Mutating a nanobody against a Cytophaga methyltransferase

The starting design is a 113-residue nanobody modelled against a SAM-dependent methyltransferase from Cytophaga. All structures and outcomes here come from computation, not experiment.

Target sequence: MSSNTDPLGTAIIDYLNQTNDPIITVESNLTEPDEIPVRYLFRNKSEMPEKELFALSKAEGRILDVGAGAGAHARILQDENKLVVALDNSAKCCEAMKKQGIKHVVCEDFFTYSDNEKFDTIFLFMNGFGIAGTIDNLEPFLIKCKSLLKPNGKIIGESADIIYLFEEEDGSVNININGKYHGEILYQMSYRNELSGWFPWLYVSVDILTDIAEKAGLKQVDLYEGMDSDYVICLQNQG

Starting nanobody: QVQLQESGGGLVQPGGSLRLSCAASGTSLFGNNVGWYRQAPGKERELVASIIGLGLTKYAESVEGRFTISRDNVKNTLYLQMNSLKPEDTAMYYCRDGDFDSWGQGTQVTVSS

Numbering runs sequentially along each chain, not by an antibody scheme. The binder's CDR1 rests against target Y40. In CDR2, L54 meets target V26, I36 and Y187, while L56 meets target L30, T31, L165 and Y203. CDR3 lies against target M48 and P49, and framework R71 forms a salt bridge with target D34. Each step mutates the reference, meaning the best design so far.

What is the expected binding outcome of K58->V in CDR2? Binding is likely much impaired relative to the reference. The lysine packs on target Y164 and L165 and hydrogen-bonds to the backbone of target Y164 and E167. With valine, no reliable complex emerges. A short, nonpolar side chain cannot supply those bonds, which may explain the loss.

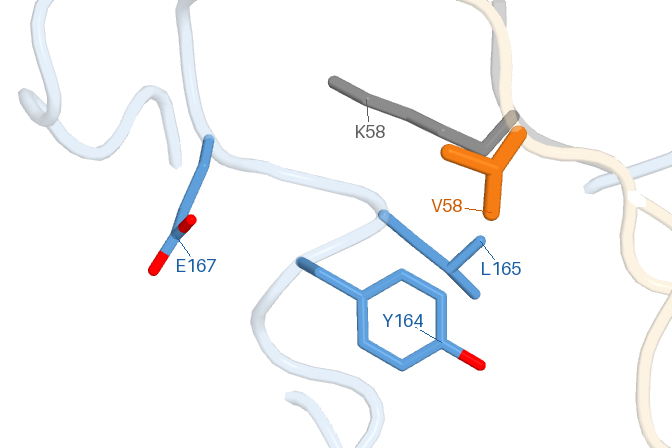
K58->V beside target Y164, L165 and E167, with the old side chain gray, the new one orange and target residues blue. The close-ups each come from a single predicted structure, whose polar contacts are dashed; some don't hold up in repeat predictions, and the text doesn't count them.

Would G31->L in CDR1 with L56->F in CDR2 change binding? Yes, the pair is predicted to bind more weakly. Position 31 goes from grazing target Y40 to grazing target M126. F56 keeps the leucine's partners and adds target I185, but binder G55 loses its backbone hydrogen bond to target T31. This step cannot apportion blame between the mutations.

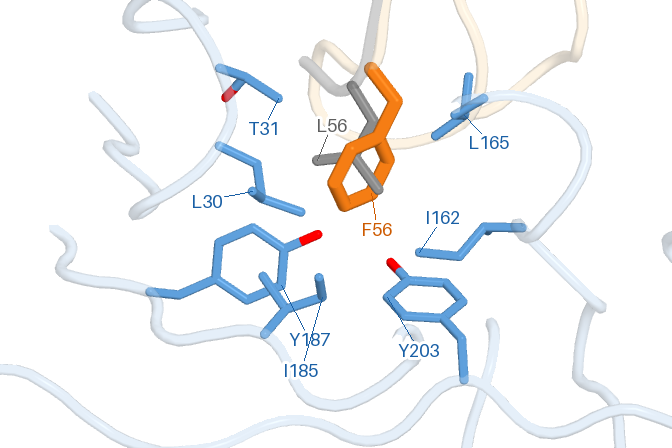
L56->F among target L30, T31, L165, I185 and Y203.

Does F100->M in CDR3 leave the target held more firmly? No, less firmly, by prediction. The phenylalanine lies against target M48 and P49, which methionine only brushes. A flat ring probably covers this patch better than a flexible chain.

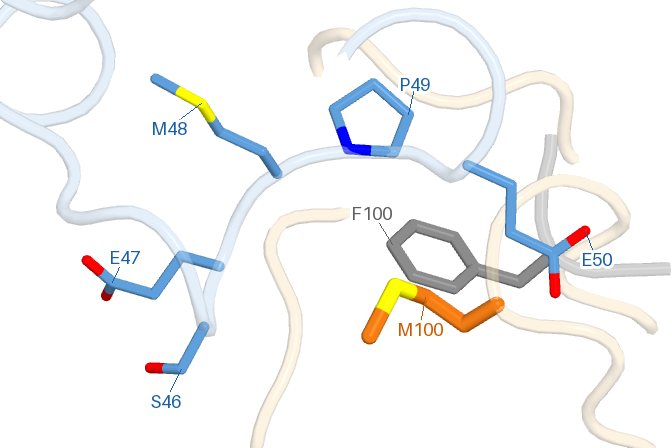
F100->M near target M48 and P49.

Does G53->F in CDR2 make the binder less effective? No, it is predicted to be about equally effective. Glycine hardly reaches target Y203, whereas the ring settles against target N127, A160, I162, Y203 and D230. The contacts do not explain why this brings no gain, and the reference stays.

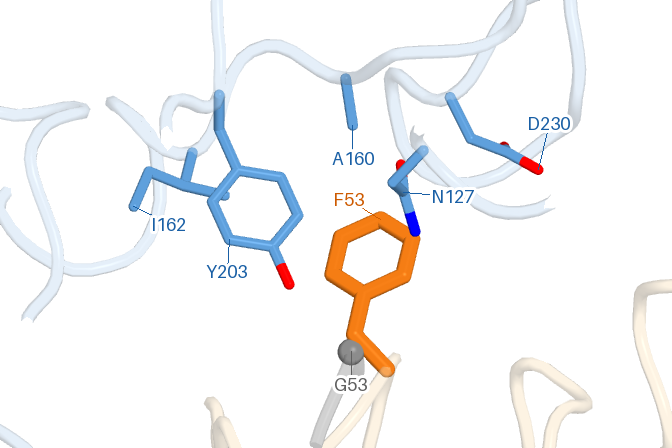
G53->F among target N127, A160, I162, Y203 and D230.

Would L54->P in CDR2 strengthen the grip? No, the modelled grip weakens. Proline still meets target V26 and Y187 but loses the leucine's contact with target I36 and its backbone hydrogen bond to Y187. Its shorter reach and constrained backbone could both contribute.

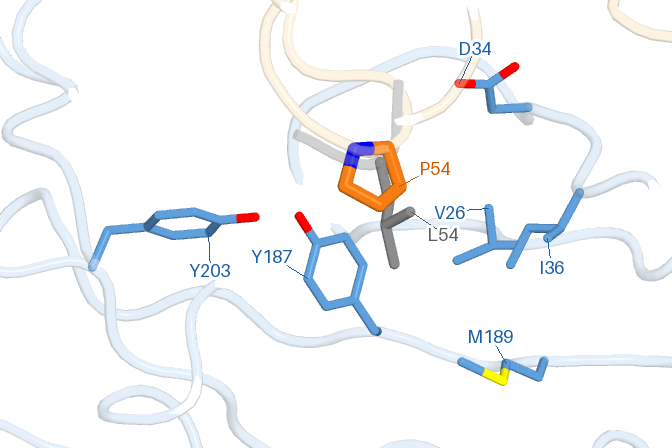
L54->P near target V26, I36 and Y187.

What is expected from G53->F with L56->F? Binding likely improves, and the pair becomes the reference. F53 only skims target M126, N127 and Y203 here. F56 keeps target T31, L165 and Y203, trading L30 for I162. The gain comes although binder D99 loses its salt bridge to target K51. Since G53->F alone is neutral, F56 appears to help, at least alongside F53.

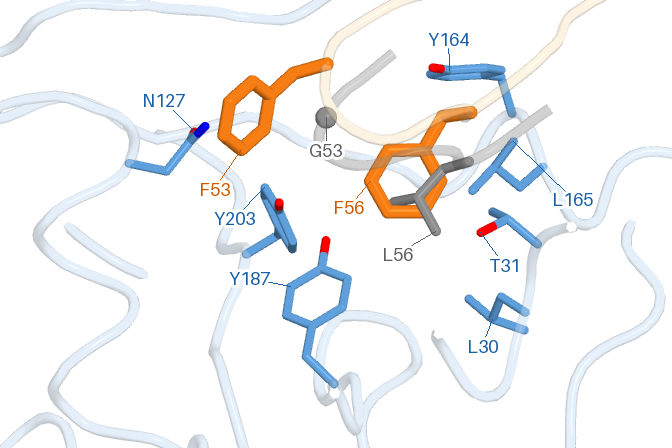
L56->F and G53->F near target T31, N127, L165 and Y203.

Would N33->K in CDR1 alter binding? Yes, weaker binding is predicted. In the reference, the asparagine hydrogen-bonds to target D228 and D230. Lysine touches both and forms a salt bridge with D230, but those hydrogen bonds go. A compact polar group seems to suit these acids better than a long, charged one.

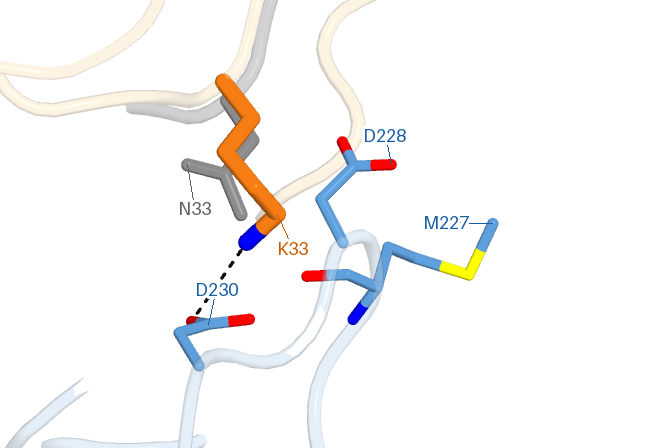
N33->K beside target D228 and D230.

Is the target bound more firmly after G55->K in CDR2? Yes, it is predicted to be, and the mutation is carried forward. Glycine offers just a backbone hydrogen bond to target D34. Lysine lies along target E32, P33 and D34 and hydrogen-bonds to the backbone of P33. Its length and positive charge plausibly suit this acidic stretch, though no salt bridge appears.

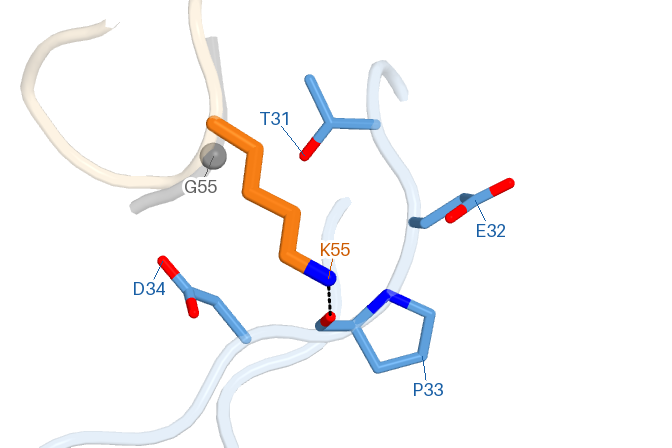
G55->K alongside target E32, P33 and D34.

Do F56->D in CDR2 and R96->Y in CDR3 render the binder less effective? Yes, far less effective in the prediction. Aspartate keeps target L165 and picks up Y164, but gives up T31, I162 and Y203. Tyrosine scarcely meets target M227, on which the arginine rests. Putting a charge in the largely nonpolar site at position 56 is probably costly, but either mutation could be responsible.

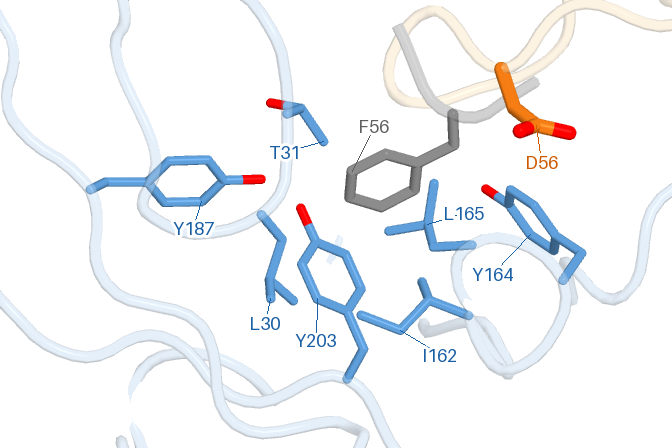
F56->D near target T31, I162, Y164, L165 and Y203.

Would F56->W with F100->L tighten the grip? No, the grip is expected to weaken greatly. Tryptophan meets target Y164 and L165 and bonds to the Y164 backbone, leaving T31, I162 and Y203 behind. Leucine only grazes target E47, M48 and P49, which F100 covers. Both positions lose packing, so neither can be singled out.

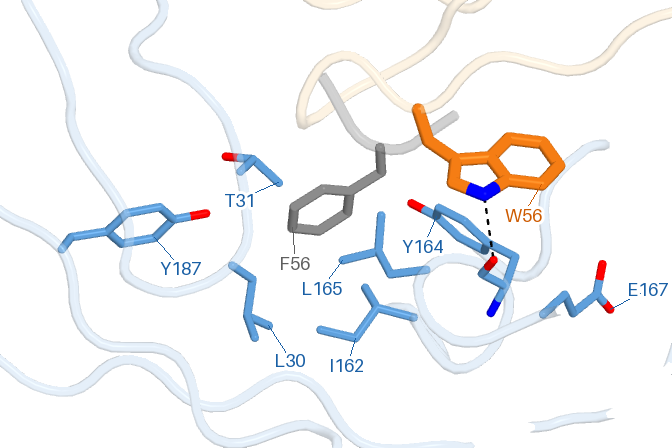
F56->W near target T31, I162, Y164 and L165.

What is the expected outcome of F56->L alone? Binding is likely much impaired. Restoring the original leucine keeps target T31 and L165 but loses I162 and Y203, while binder F53 comes away from target A160. In this version of the loop, phenylalanine seems to fill the site as leucine cannot.

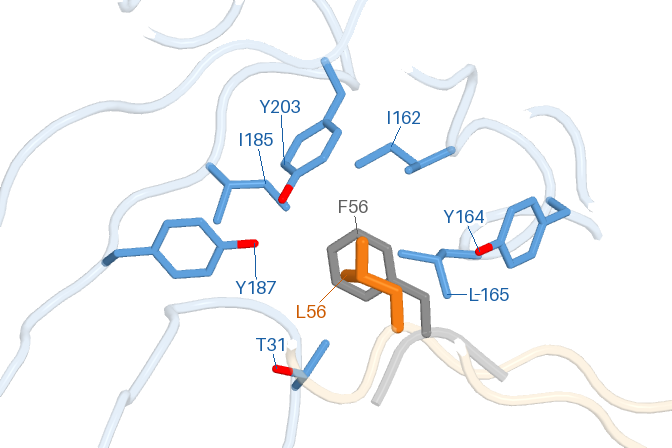
F56->L among target T31, I162, L165 and Y203.

Would T57->I in CDR2 make the binder bind any differently? No, predicted binding is essentially unchanged, and the reference keeps threonine. Both side chains make only glancing contact with target Y164 and L165, so the added hydrophobicity presumably has little to act on.

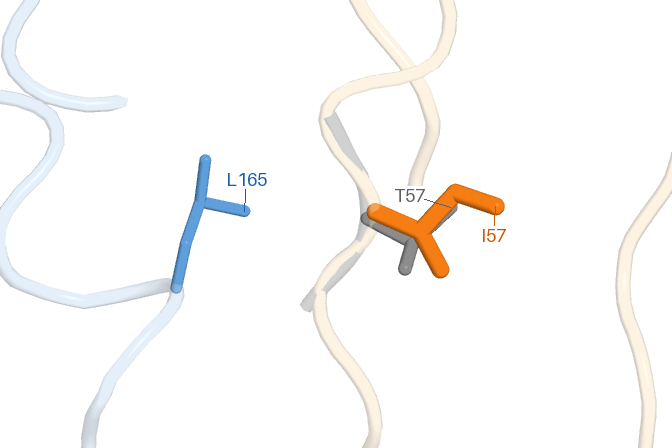
T57->I near target L165.

Do F53->N and L54->F together hold the target more firmly? No, the predicted hold is far weaker. In the reference, F53 rests against target N127, A160, Y203 and D230, and L54 against target V26, D34 and Y187. The double mutant has no dependable placement, so lost packing at 53 cannot be distinguished from possible crowding at 54.

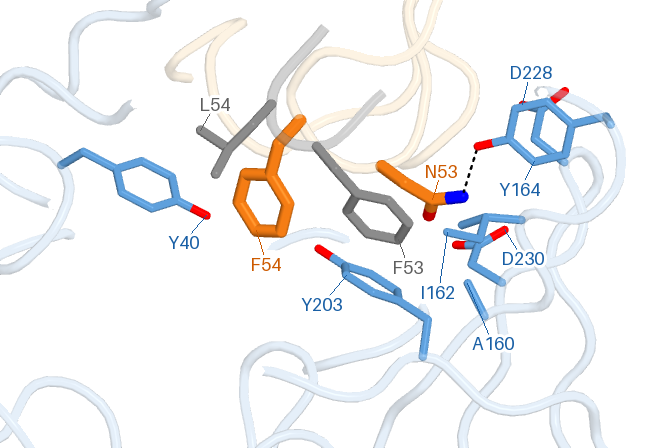
F53->N and L54->F near target A160, Y203 and D230.

Does G31->P in CDR1 make the binder less effective? No, it is predicted to be more effective and becomes the reference. Glycine barely reaches target Y40 and P49, whereas proline sits against Y40, and binder T27 gains a hydrogen bond to the backbone of target E47. Proline may both complement the aromatic ring and steady the loop.

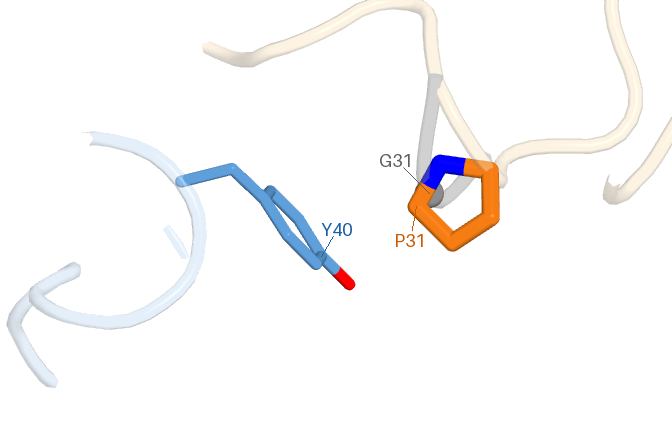
G31->P beside target Y40.

Would P31->I strengthen the grip? No, the computed grip is much weaker. Isoleucine also packs on target Y40, but the bond from binder T27 to target E47 disappears, and binder F53 loses target N127. This suggests that proline's effect on loop shape matters more than nonpolar contact alone.

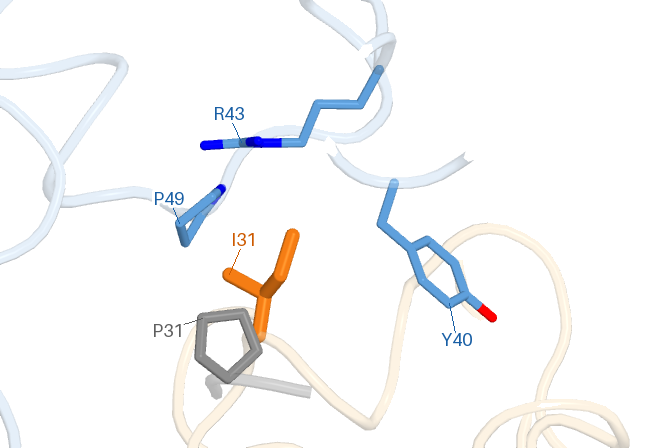
P31->I near target Y40, R43 and P49.

What is the expected outcome of D99->S in CDR3? Binding is likely comparable, so the reference stands. Aspartate rests on target P49 but sits near the like charge of target D230. Serine instead makes a backbone-to-backbone hydrogen bond with target E50. Relieved repulsion and lost packing may roughly cancel.

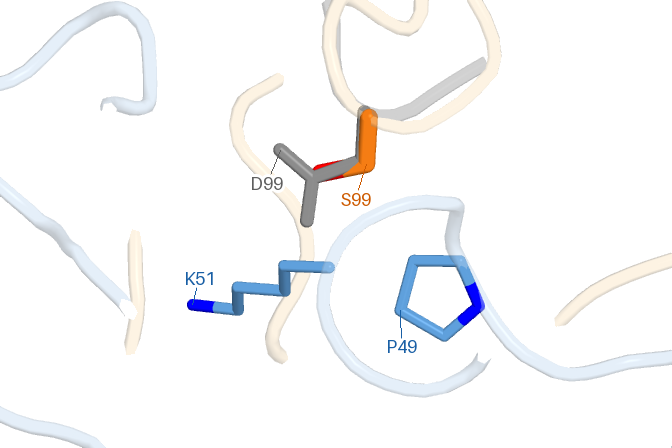
D99->S near target P49 and K51.

The best design overall carries G31->P, G53->F, G55->K and L56->F. It is predicted to bind far better than the start, with a confidently modelled interface.

Final nanobody: QVQLQESGGGLVQPGGSLRLSCAASGTSLFPNNVGWYRQAPGKERELVASIIFLKFTKYAESVEGRFTISRDNVKNTLYLQMNSLKPEDTAMYYCRDGDFDSWGQGTQVTVSS

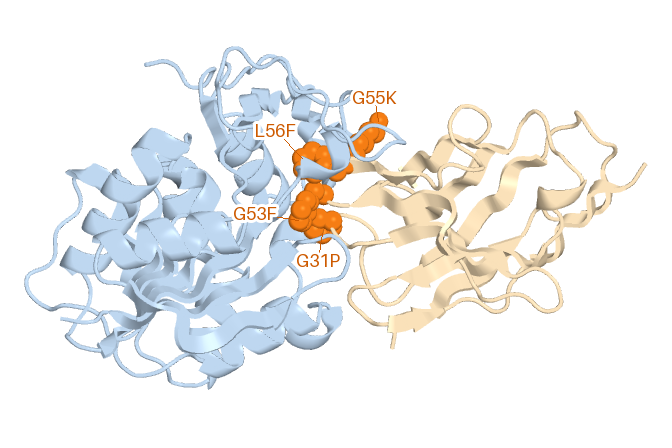
The final complex, with the target pale blue, the binder pale orange and side chains that differ from the start as orange spheres.

For this target, the predictions favor an interface carried by CDR2. Binder position 56 prefers phenylalanine against target L30, T31, I162, L165 and Y203, accompanied by F53 near target A160 and Y203, although F53 gives no gain alone. Position 54 favors leucine against target V26, I36 and Y187. Lysine suits position 55, along target E32 to D34, and position 58, which in the final design packs on target Y164 and forms a salt bridge with D228. On the flanks, the predictions favor proline at 31 against target Y40, asparagine at 33 beside target D228, and phenylalanine at 100 over target M48 and P49. Positions 57 and 99 tolerate the substitutions tried.

The predictions argue against valine at 58, proline at 54, lysine at 33, isoleucine at 31, methionine at 100 and a return to leucine at 56. Aspartate and tryptophan at 56 are also suspect, though each is tested only alongside another mutation. Extra contacts or a new salt bridge do not by themselves ensure stronger predicted binding.